An arginine in a loop of the target, a VOC domain-containing protein, offers a binder three kinds of chemistry: a positive charge, hydrogen-bond donors and an aliphatic stem. Variants of a 66-residue minibinder with two helices are compared here at the surrounding site. All structures and outcomes come from computation, not from measurement.

Target sequence: MSKEPRYIHHVNFPTTDPDRTAEWYTKVFGMKRIMPKSNTRVVLMTRGNFDLHFTPVEEMERMAPYHFAVEVDDWDEFLGHLKELGIRHTRPIERPENQSKFCYIHDPDHTMIELVYHGRRPN

Starting binder sequence: QKYPEKTATDEDVEEMYEDLKELYEVDESIEESEDPFIVTPKDAREFAKQIMQDMAAEKNYLNEFQ

Here is the predicted structure of the unmutated complex.
């Protein structure tokens, strides 16, 4: 048996509108909503390689500047996707040390999300 | 003695502040708010500082790859 963790199984954030949140994550990140057999008020979203859960709340607490980061495969294509959806983002900042780029967006409840691109690692 | 570590400059923080101000639609006439959906200028400056400080720390880490 290994004593090491494997990976982050999911992360959980609040939502004030479960259906709006699910629609947003589907449109922006291509995530699919999973409907559990019980506790159907929780939003379960998956993209196969990461999962997000959302817990309904009456009032949000401020989440920024706490955030999670999503690696995107094609930077220019993803930013064009955001433009088509009308989603604002901060100006990209480059880190030439590892050939990466990042910027920030937020979800409908102001949860901050970092978008990050790392250039192809040596082969 | 090591070389001085990089820190975020005031100019870098100001640029990030302007971007966050646009992102969160900051109304500069609202100085204080308990509404979590309202991001004040002070909040946005704190966010900008934290983001740019984290970036400076990451650059220092990456420079140790030599």
């Amino acid at each position: 048996m290994s004593k090491e963790p494997r990976y982050i199984h999911h992360v959980n954030f609040p939502t004030t509108d479960p259906d709006r949140t699910a629609e947003w994550y589907t449109k922006v990140f291509g995530m699919k909503r999973i409907m559990p057999k019980s506790n159907t008020r929780v939003v379960l979203m998956t993209r196969g390689n990461f999962d997000l859960h959302f817990t309904p709340v009456e009032e949000m607490e401020r989440m920024a500047p706490y955030h999670f980061a999503v690696e995107v495969d094609d930077w220019d294509e993803f930013l064009g996707h955001l433009k088509e959806l009308g989603i604002r983002h901060t100006r990209p900042i480059e880190r030439p040390e590892n050939q990466s780029k990042f910027c920030y967006i937020h979800d409908p409840d102001h949860t901050m999300i970092e978008l990050v691109y790392h250039g192809r690692r040596p082969n | 003695q090591k070389y001085p570590e990089k820190t975020a400059t005031d100019e870098d923080v100001e640029e990030m502040y302007e971007d966050l101000k646009e992102l969160y639609e900051v109304d500069e006439s609202i100085e204080e708010s308990e509404d979590p959906f309202i991001v004040t200028p002070k909040d946005a400056r704190e966010f900008a500082k934290q983001i740019m400080q984290d970036m400076a720390a990451e650059k220092n880490y990456l420079n140790e790859f030599q």

The arginine is target Arg88, and the site extends over several loops and strands. Each step makes one or more substitutions in the running best, the highest-ranked binder up to that point. Initially this is the starting design, which cannot be placed on the target with confidence.

Step 1 makes F37T+F47Y, and the predicted interface is likely about as good as that of the running best. Binder position 37, in a loop, loses its ring, while position 47, in the second helix, gains a hydroxyl. Neither design has a reliable placement, so contacts cannot explain the result. The starting design is retained.

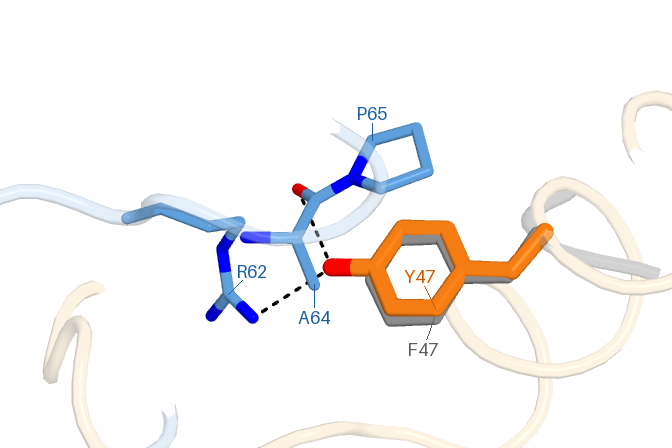
F47Y is shown with the old side chain in gray, the new one in orange, and target Arg62, Ala64 and Pro65 in blue. Only one of the repeated predictions is pictured each time, with dashes for its possible hydrogen bonds; the text goes by what most predictions agree on, which may be fewer bonds.

In step 2, F47M produces much tighter predicted binding. The binder now adopts a defined position, with its Met47 resting against target Ala64 and Pro65. A flexible, nonpolar side chain plausibly fits these small loop residues better than the rigid ring of either phenylalanine or tyrosine. This variant becomes the running best.

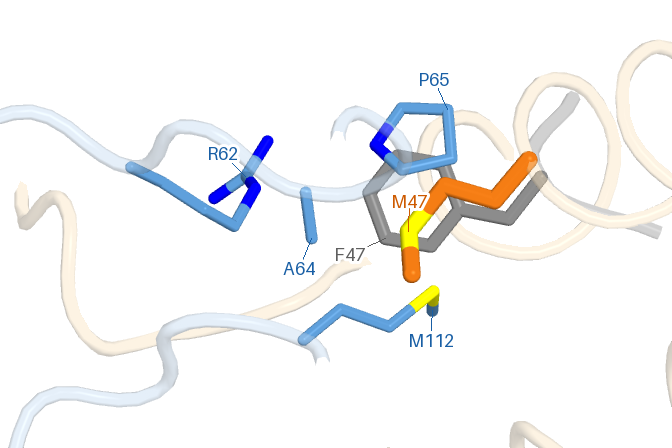
F47M is shown with target Arg62, Ala64, Pro65 and Met112.

Step 3, L23F, brings a large decline in predicted affinity. Binder Leu23, in the first helix, lies against target Arg88, Thr90, Tyr104, Ile105 and His106, and its backbone hydrogen-bonds to Arg88 and His106. With phenylalanine, no dependable complex emerges. Both side chains are hydrophobic, which suggests that this closely surrounded position is sensitive to size and shape. Leucine stays.

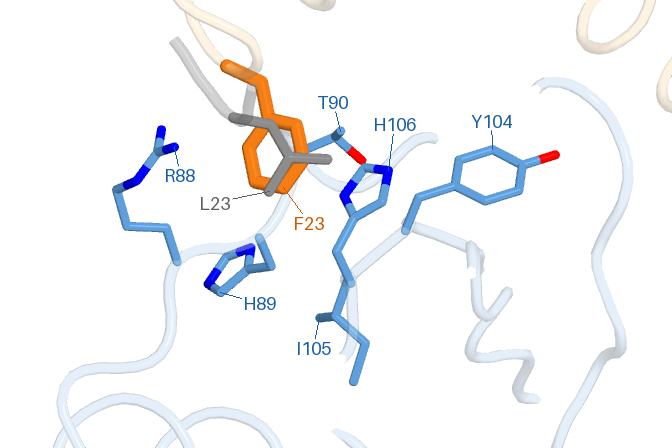
L23F is shown among target Arg88, Thr90, Tyr104, Ile105 and His106.

For E25W+K59N, in step 4, binding is expected to be weaker than the running best's. Binder loop residue Glu25 forms a salt bridge with target Arg88, which tryptophan exchanges for packing against Arg88, His106 and His110. In the second helix, binder Lys59 touches target Glu97, whereas asparagine also reaches Arg95 and hydrogen-bonds to Glu97 and Asn98. Elsewhere, binder Met55 loses target Ile93, and binder Glu58 approaches the like charge of target Glu114. Poorer electrostatics may outweigh the added contacts, and the pair is dropped.

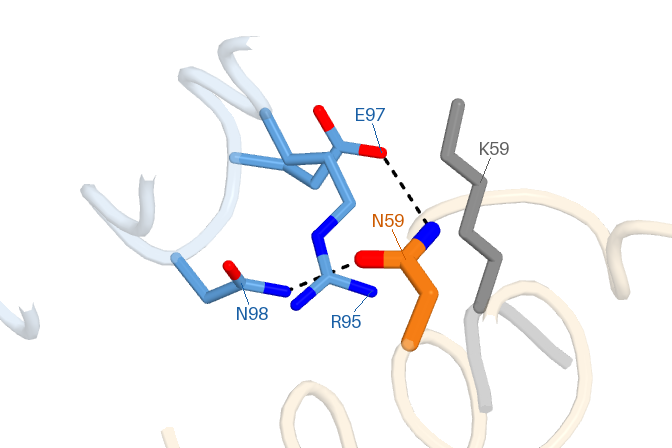
K59N is shown with target Arg95, Glu97 and Asn98.

The L23Q+I38V mutant of step 5 is predicted to bind far less avidly than the running best. Glutamine puts a polar amide where binder Leu23 makes its packing contacts, and valine shortens binder Ile38, a loop residue whose backbone hydrogen-bonds to target Arg62. The binder's placement becomes uncertain. Loss of the leucine is a plausible cause, but the two effects are not separated, and neither substitution is kept.

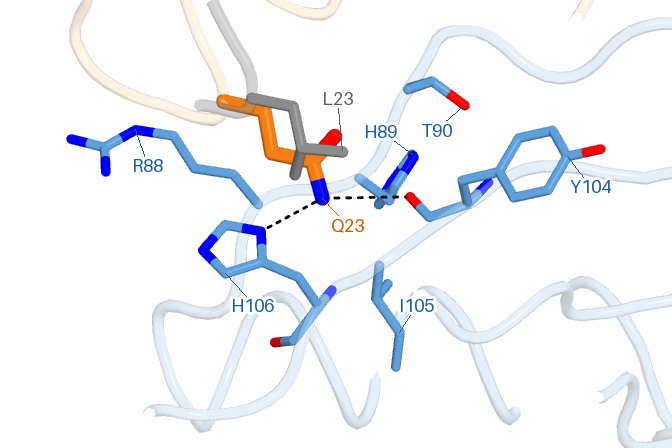
L23Q appears with target Arg88, Thr90, Tyr104, Ile105 and His106.

In step 6, M47Y+I51M looks like a much worse binder in the model. Binder Met47 contacts target Ala64 and Pro65, while binder Ile51, one helical turn away, spans target Pro65, Tyr104 and Met112. The variant has no well-defined binding mode. This agrees with the earlier results for aromatic residues at position 47, although the change at 51 may also contribute. Both are discarded.

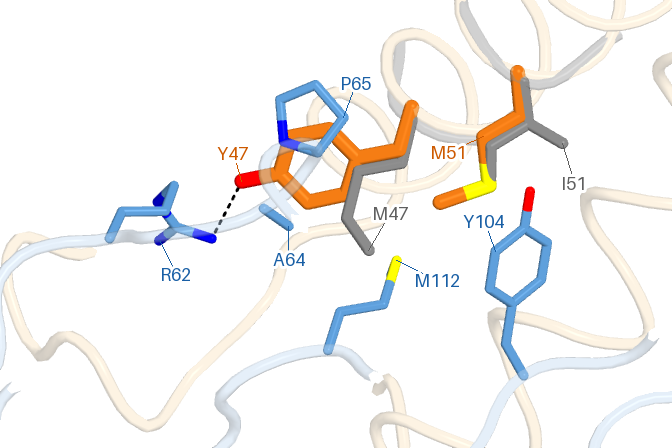
M47Y+I51M is shown with target Arg62, Ala64, Pro65, Tyr104 and Met112.

Step 7 makes D43N+E58N, and the predicted interface is likely far worse than that of the running best. Binder Asp43 and Glu58, both in the second helix, form salt bridges with target Arg62 and Arg95, respectively. Neutral amides cannot supply that charge pairing, which may be why the variant has no trustworthy placement. The share of each substitution is unknown, and both acids remain.

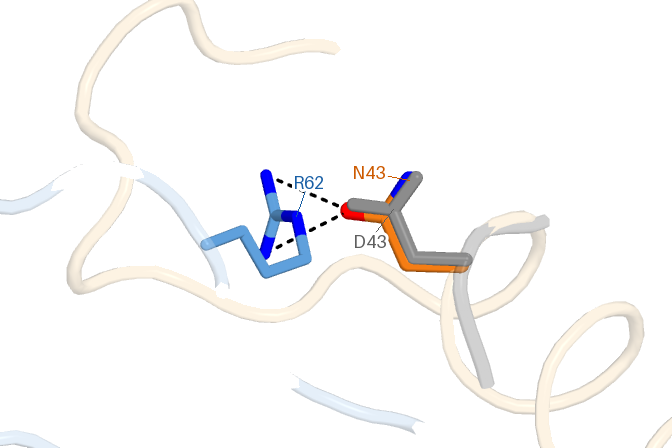
D43N is shown beside target Arg62.

In step 8, L20S produces much weaker predicted binding. Binder Leu20, in the first helix, only grazes target Thr90 and Met112, yet serine leaves the complex unresolved. Such slight contacts do not explain the loss. The leucine may instead support the binder's own fold, a role poorly suited to a small polar residue, and it is retained.

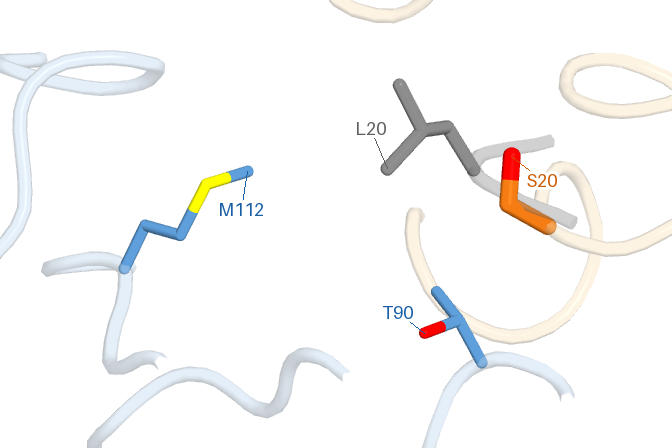
L20S is overlaid on the earlier design's pose, with target Thr90 and Met112.

Step 9, I38Y+D43L, brings a steep decline in predicted affinity. Both binder positions engage target Arg62, Ile38 through its backbone and Asp43 through packing and a salt bridge. Leucine removes the charge, tyrosine adds bulk to the loop, and the binder can no longer be positioned reliably. As in step 7, the result is consistent with a need for an acid at 43 without isolating it. The pair is set aside.

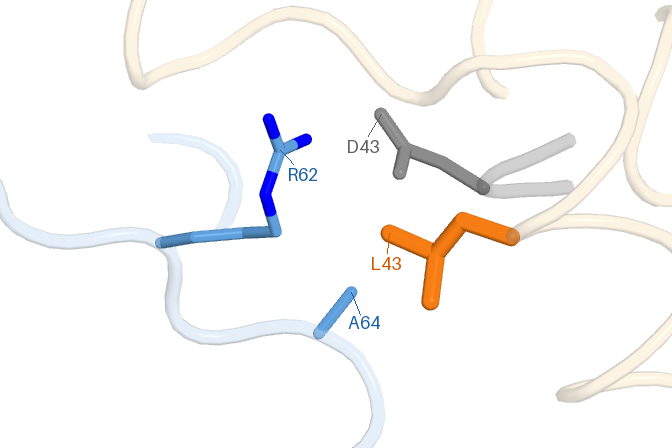
D43L is shown with target Arg62 and Ala64.

For D19Y+E22Y, in step 10, binding is expected to be far weaker than the running best's. In the first helix, binder Asp19 sits against target Thr90 and Arg91, engaging both the backbone and the charge of Arg91. Binder Glu22 hydrogen-bonds through its own backbone to target Arg88. With two tyrosines there is no credible docked arrangement, perhaps because a salt bridge is lost and the rings crowd this target loop. Neither is adopted.

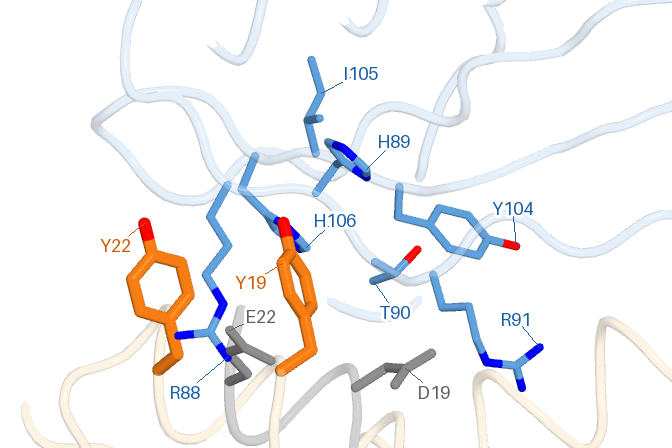
D19Y+E22Y appears with target residues including Arg88, His89, Thr90 and Arg91.

The L23V+D43S mutant of step 11 is predicted to bind less avidly than the running best. Binder Val23 touches target Arg88, His89 and Thr90, but lacks leucine's packing against Tyr104, Ile105 and His106 and its backbone bond to Arg88. Binder Ser43 makes only marginal contact with target Arg62, and binder Tyr24 loses its hydrogen bond to the backbone of target His110. The smaller side chains appear to permit docking while weakening two attachment points, and the running best stands.

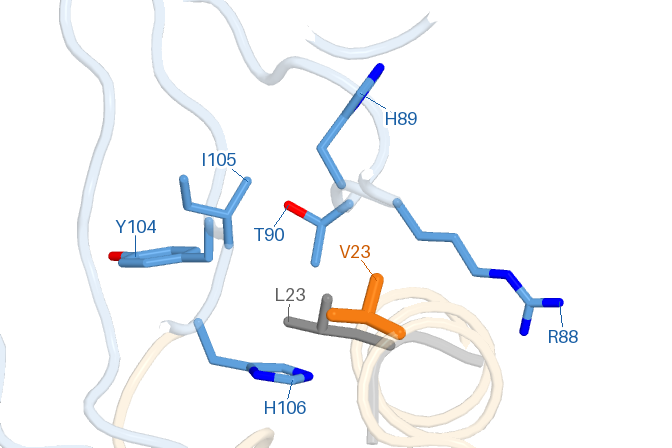
L23V is shown with target Arg88, His89, Thr90, Tyr104, Ile105 and His106.

In step 12, D19T looks like a much worse binder in the model. Threonine cannot reproduce the salt bridge from binder Asp19 to target Arg91, and the variant's position on the target is uncertain. This single substitution shows that position 19 matters in its own right. The cost may combine lost charge with the low helix propensity of a beta-branched residue. Aspartate is kept.

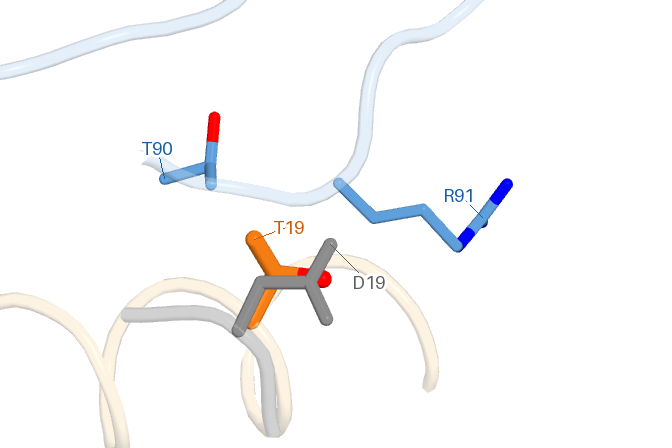
D19T is shown beside target Thr90 and Arg91.

Step 13 makes L23F+K59H, and the predicted interface is likely much worse than that of the running best. Binder Leu23 is nested among target residues around Arg88 and His106, and binder Lys59 touches target Glu97, but the variant gives no reliable structure for comparison. L23F alone has a similar effect in step 3, so little can be inferred about histidine at 59. Neither is carried forward.

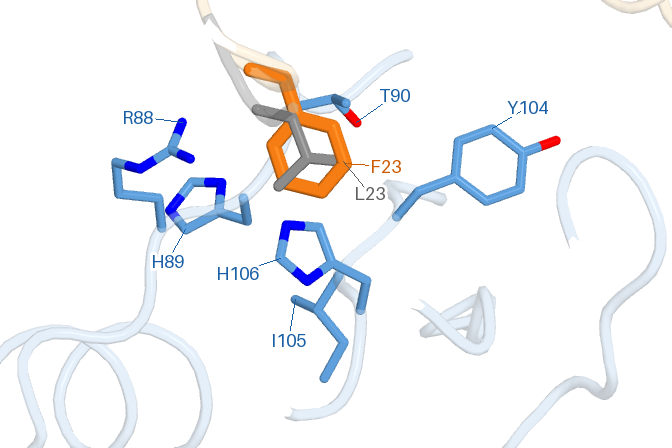
L23F appears with target Arg88, Thr90, Tyr104, Ile105 and His106.

In step 14, F37Y+E58K produces far weaker predicted binding. Binder Phe37 lies against target Met60, Asp109 and His110. Tyrosine loses Met60 but keeps the other two and adds hydrogen bonds to target Thr16 and Asp109. At binder position 58, a salt bridge with target Arg95 gives way to two neighboring positive charges. That repulsion is the more evident liability, though it is not tested alone, and the pair is rejected.

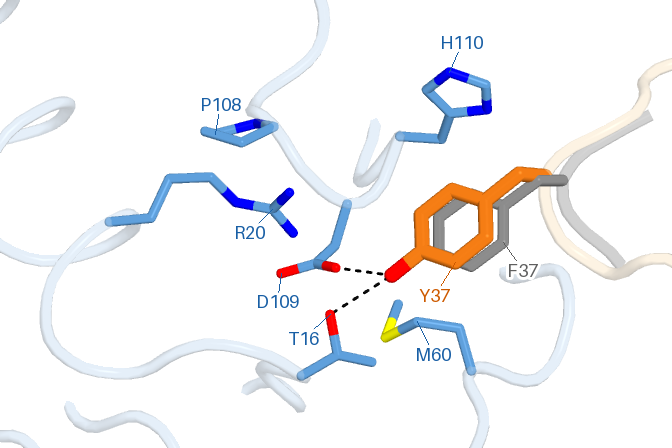
F37Y is shown with target Thr16, Arg20, Met60, Pro108, Asp109 and His110.

Step 15, D19L, brings a decline in predicted affinity. Binder Leu19 contacts target Thr90, Arg91 and additionally Ile93, but forfeits aspartate's hydrogen bond and salt bridge to Arg91. Backbone bonds from binder Leu23 and Phe37 to target His106 and His110 also disappear. The penalty is smaller than for threonine, possibly because leucine suits a helix and offers some compensating nonpolar surface. Aspartate again stays.

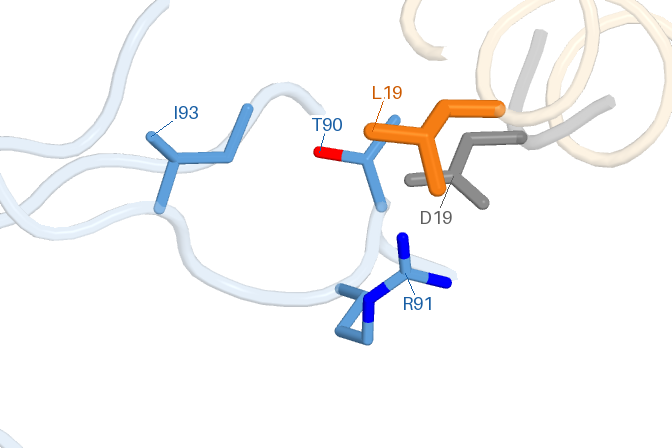
D19L is shown with target Thr90, Arg91 and Ile93.

For M55Y+F65L, in step 16, binding is expected to be stronger than the running best's. Binder Met55, in the second helix, touches target strand residues Ile93 and Phe102. Tyrosine keeps both, extends to target Arg95 and hydrogen-bonds to the backbone of Glu94, while binder Lys59 gains a salt bridge with target Glu97. Binder position 65, late in the same helix, has no persistent target contact before or after. The contacts therefore point to position 55, although an indirect effect of F65L is possible. Both substitutions enter the running best.

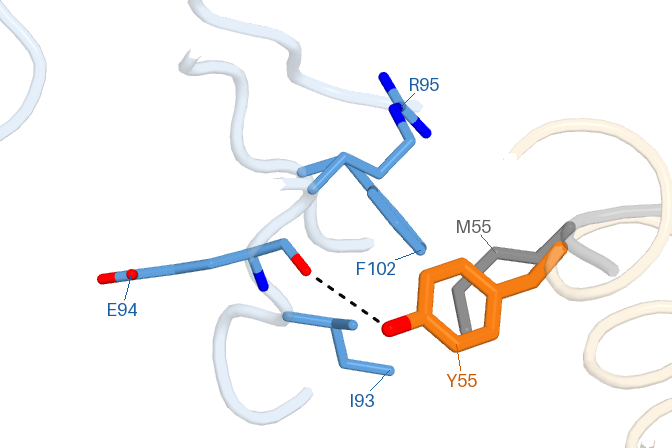
M55Y is shown with target Ile93, Glu94, Arg95 and Phe102.

The K59F mutant of step 17 is predicted to bind less avidly than the running best. Binder Lys59 now lies along target Arg95 and Glu97 and pairs with the charge of Glu97. Phenylalanine retains only packing against Glu97, and binder Glu58 and Leu62 lose packing against target Arg95 and Asn98, respectively. A nonpolar ring seems a poor match for this charged patch, and lysine is retained.

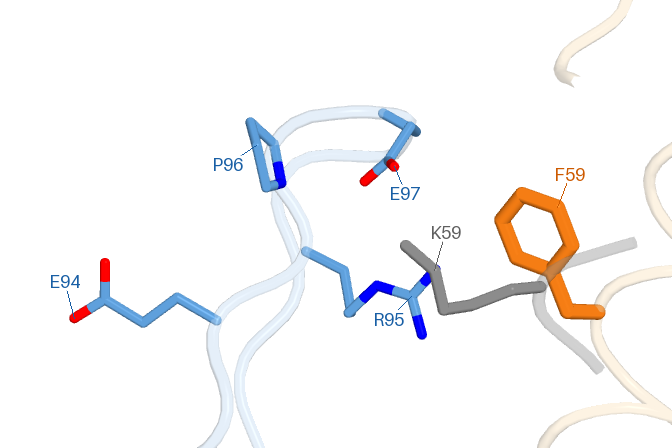
K59F is shown with target Glu94, Arg95, Pro96 and Glu97.

In step 18, E25D+Y55Q looks like a better binder in the model. Binder Asp25 gives up packing against target Arg88 but preserves the salt bridge. Binder Gln55 loses tyrosine's contacts with target Ile93 and Glu94, remains against Phe102, and hydrogen-bonds to Arg95, Tyr104 and Glu114. Binder Met16 gains target Thr90 and Tyr104 as binder Leu23 leaves Tyr104. The new polar network may outweigh a lost backbone bond from binder Phe37 and the approach of binder Glu58 to target Glu114, but neither substitution can be credited alone. The pair is carried forward.

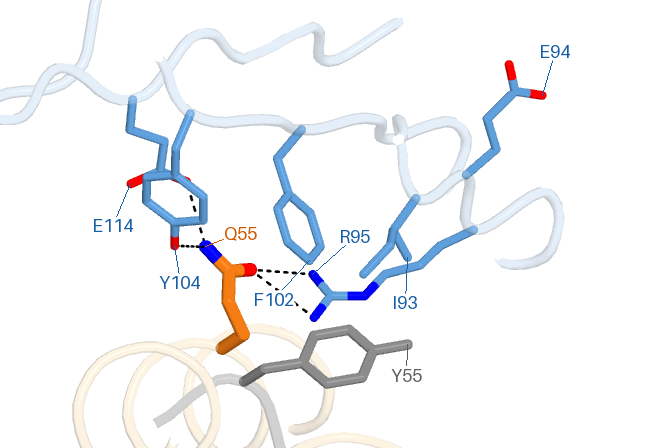
Y55Q is shown with target Ile93, Glu94, Arg95, Phe102, Tyr104 and Glu114.

Step 19 makes D19T+E22D, and the predicted interface is likely far worse than that of the running best. Binder Thr19 still touches target Thr90 and bonds to the backbone of Arg91, but loses the salt bridge and packing with Arg91. Binder Asp22 keeps the backbone bond to target Arg88, whereas binder Glu15 and Leu23 lose theirs to target Arg91 and Arg88, respectively. Given step 12, D19T could account for the decline. The pair is not kept.

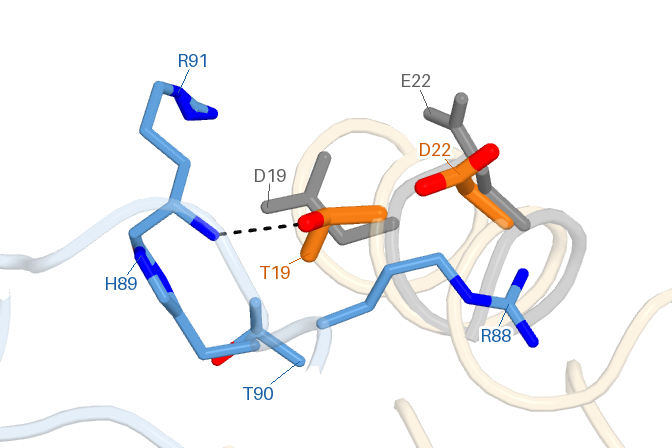
D19T+E22D is shown with target Arg88, His89, Thr90 and Arg91.

The best design overall comes from step 18 and differs from the start by E25D+F47M+M55Q+F65L. It ranks far above the starting design in predicted binding, and its interface is modelled with confidence.

Final binder sequence: QKYPEKTATDEDVEEMYEDLKELYDVDESIEESEDPFIVTPKDAREMAKQIMQDQAAEKNYLNELQ

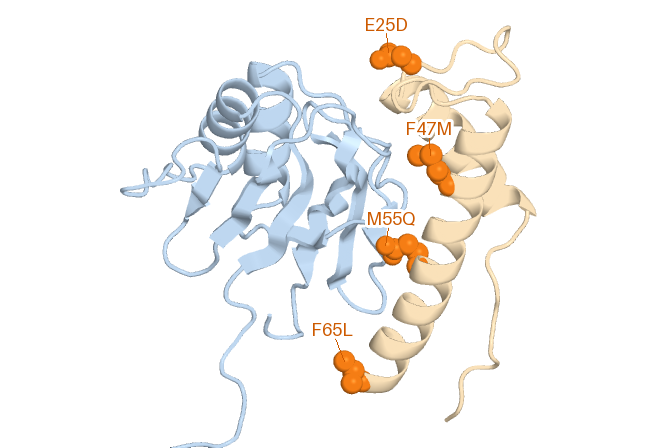
The whole final complex is shown with the target in pale blue, the binder in pale orange and side chains that differ from the start as orange spheres.

The predictions favor a binder that meets the target's loop arginines with acidic side chains. The clearest case is binder Asp19 opposite target Arg91, where both threonine and leucine rank lower as single substitutions. Binder Asp43 opposite target Arg62 and an acid at binder position 25 opposite target Arg88 follow the same pattern, though that evidence comes from paired substitutions.

Alongside these charges, the predictions favor nonpolar residues of suitable shape: binder Met47 against target Pro65, binder Leu23 against target Arg88, Ile105 and His106, and binder Leu20, possibly as structural support. The best design also keeps binder Ile51 against target Tyr104 and Met112. At binder position 55, the higher-ranked variants carry glutamine or tyrosine, which combine contact with target Phe102 and hydrogen bonding, while lysine suits position 59 near target Arg95 and Glu97. The modelled results argue against aromatic rings at binder positions 23, 47 and 59, serine at 20 and loss of the charge at 19. Less directly, they also disfavor a smaller or polar residue at 23 and a positive charge at 58 facing target Arg95.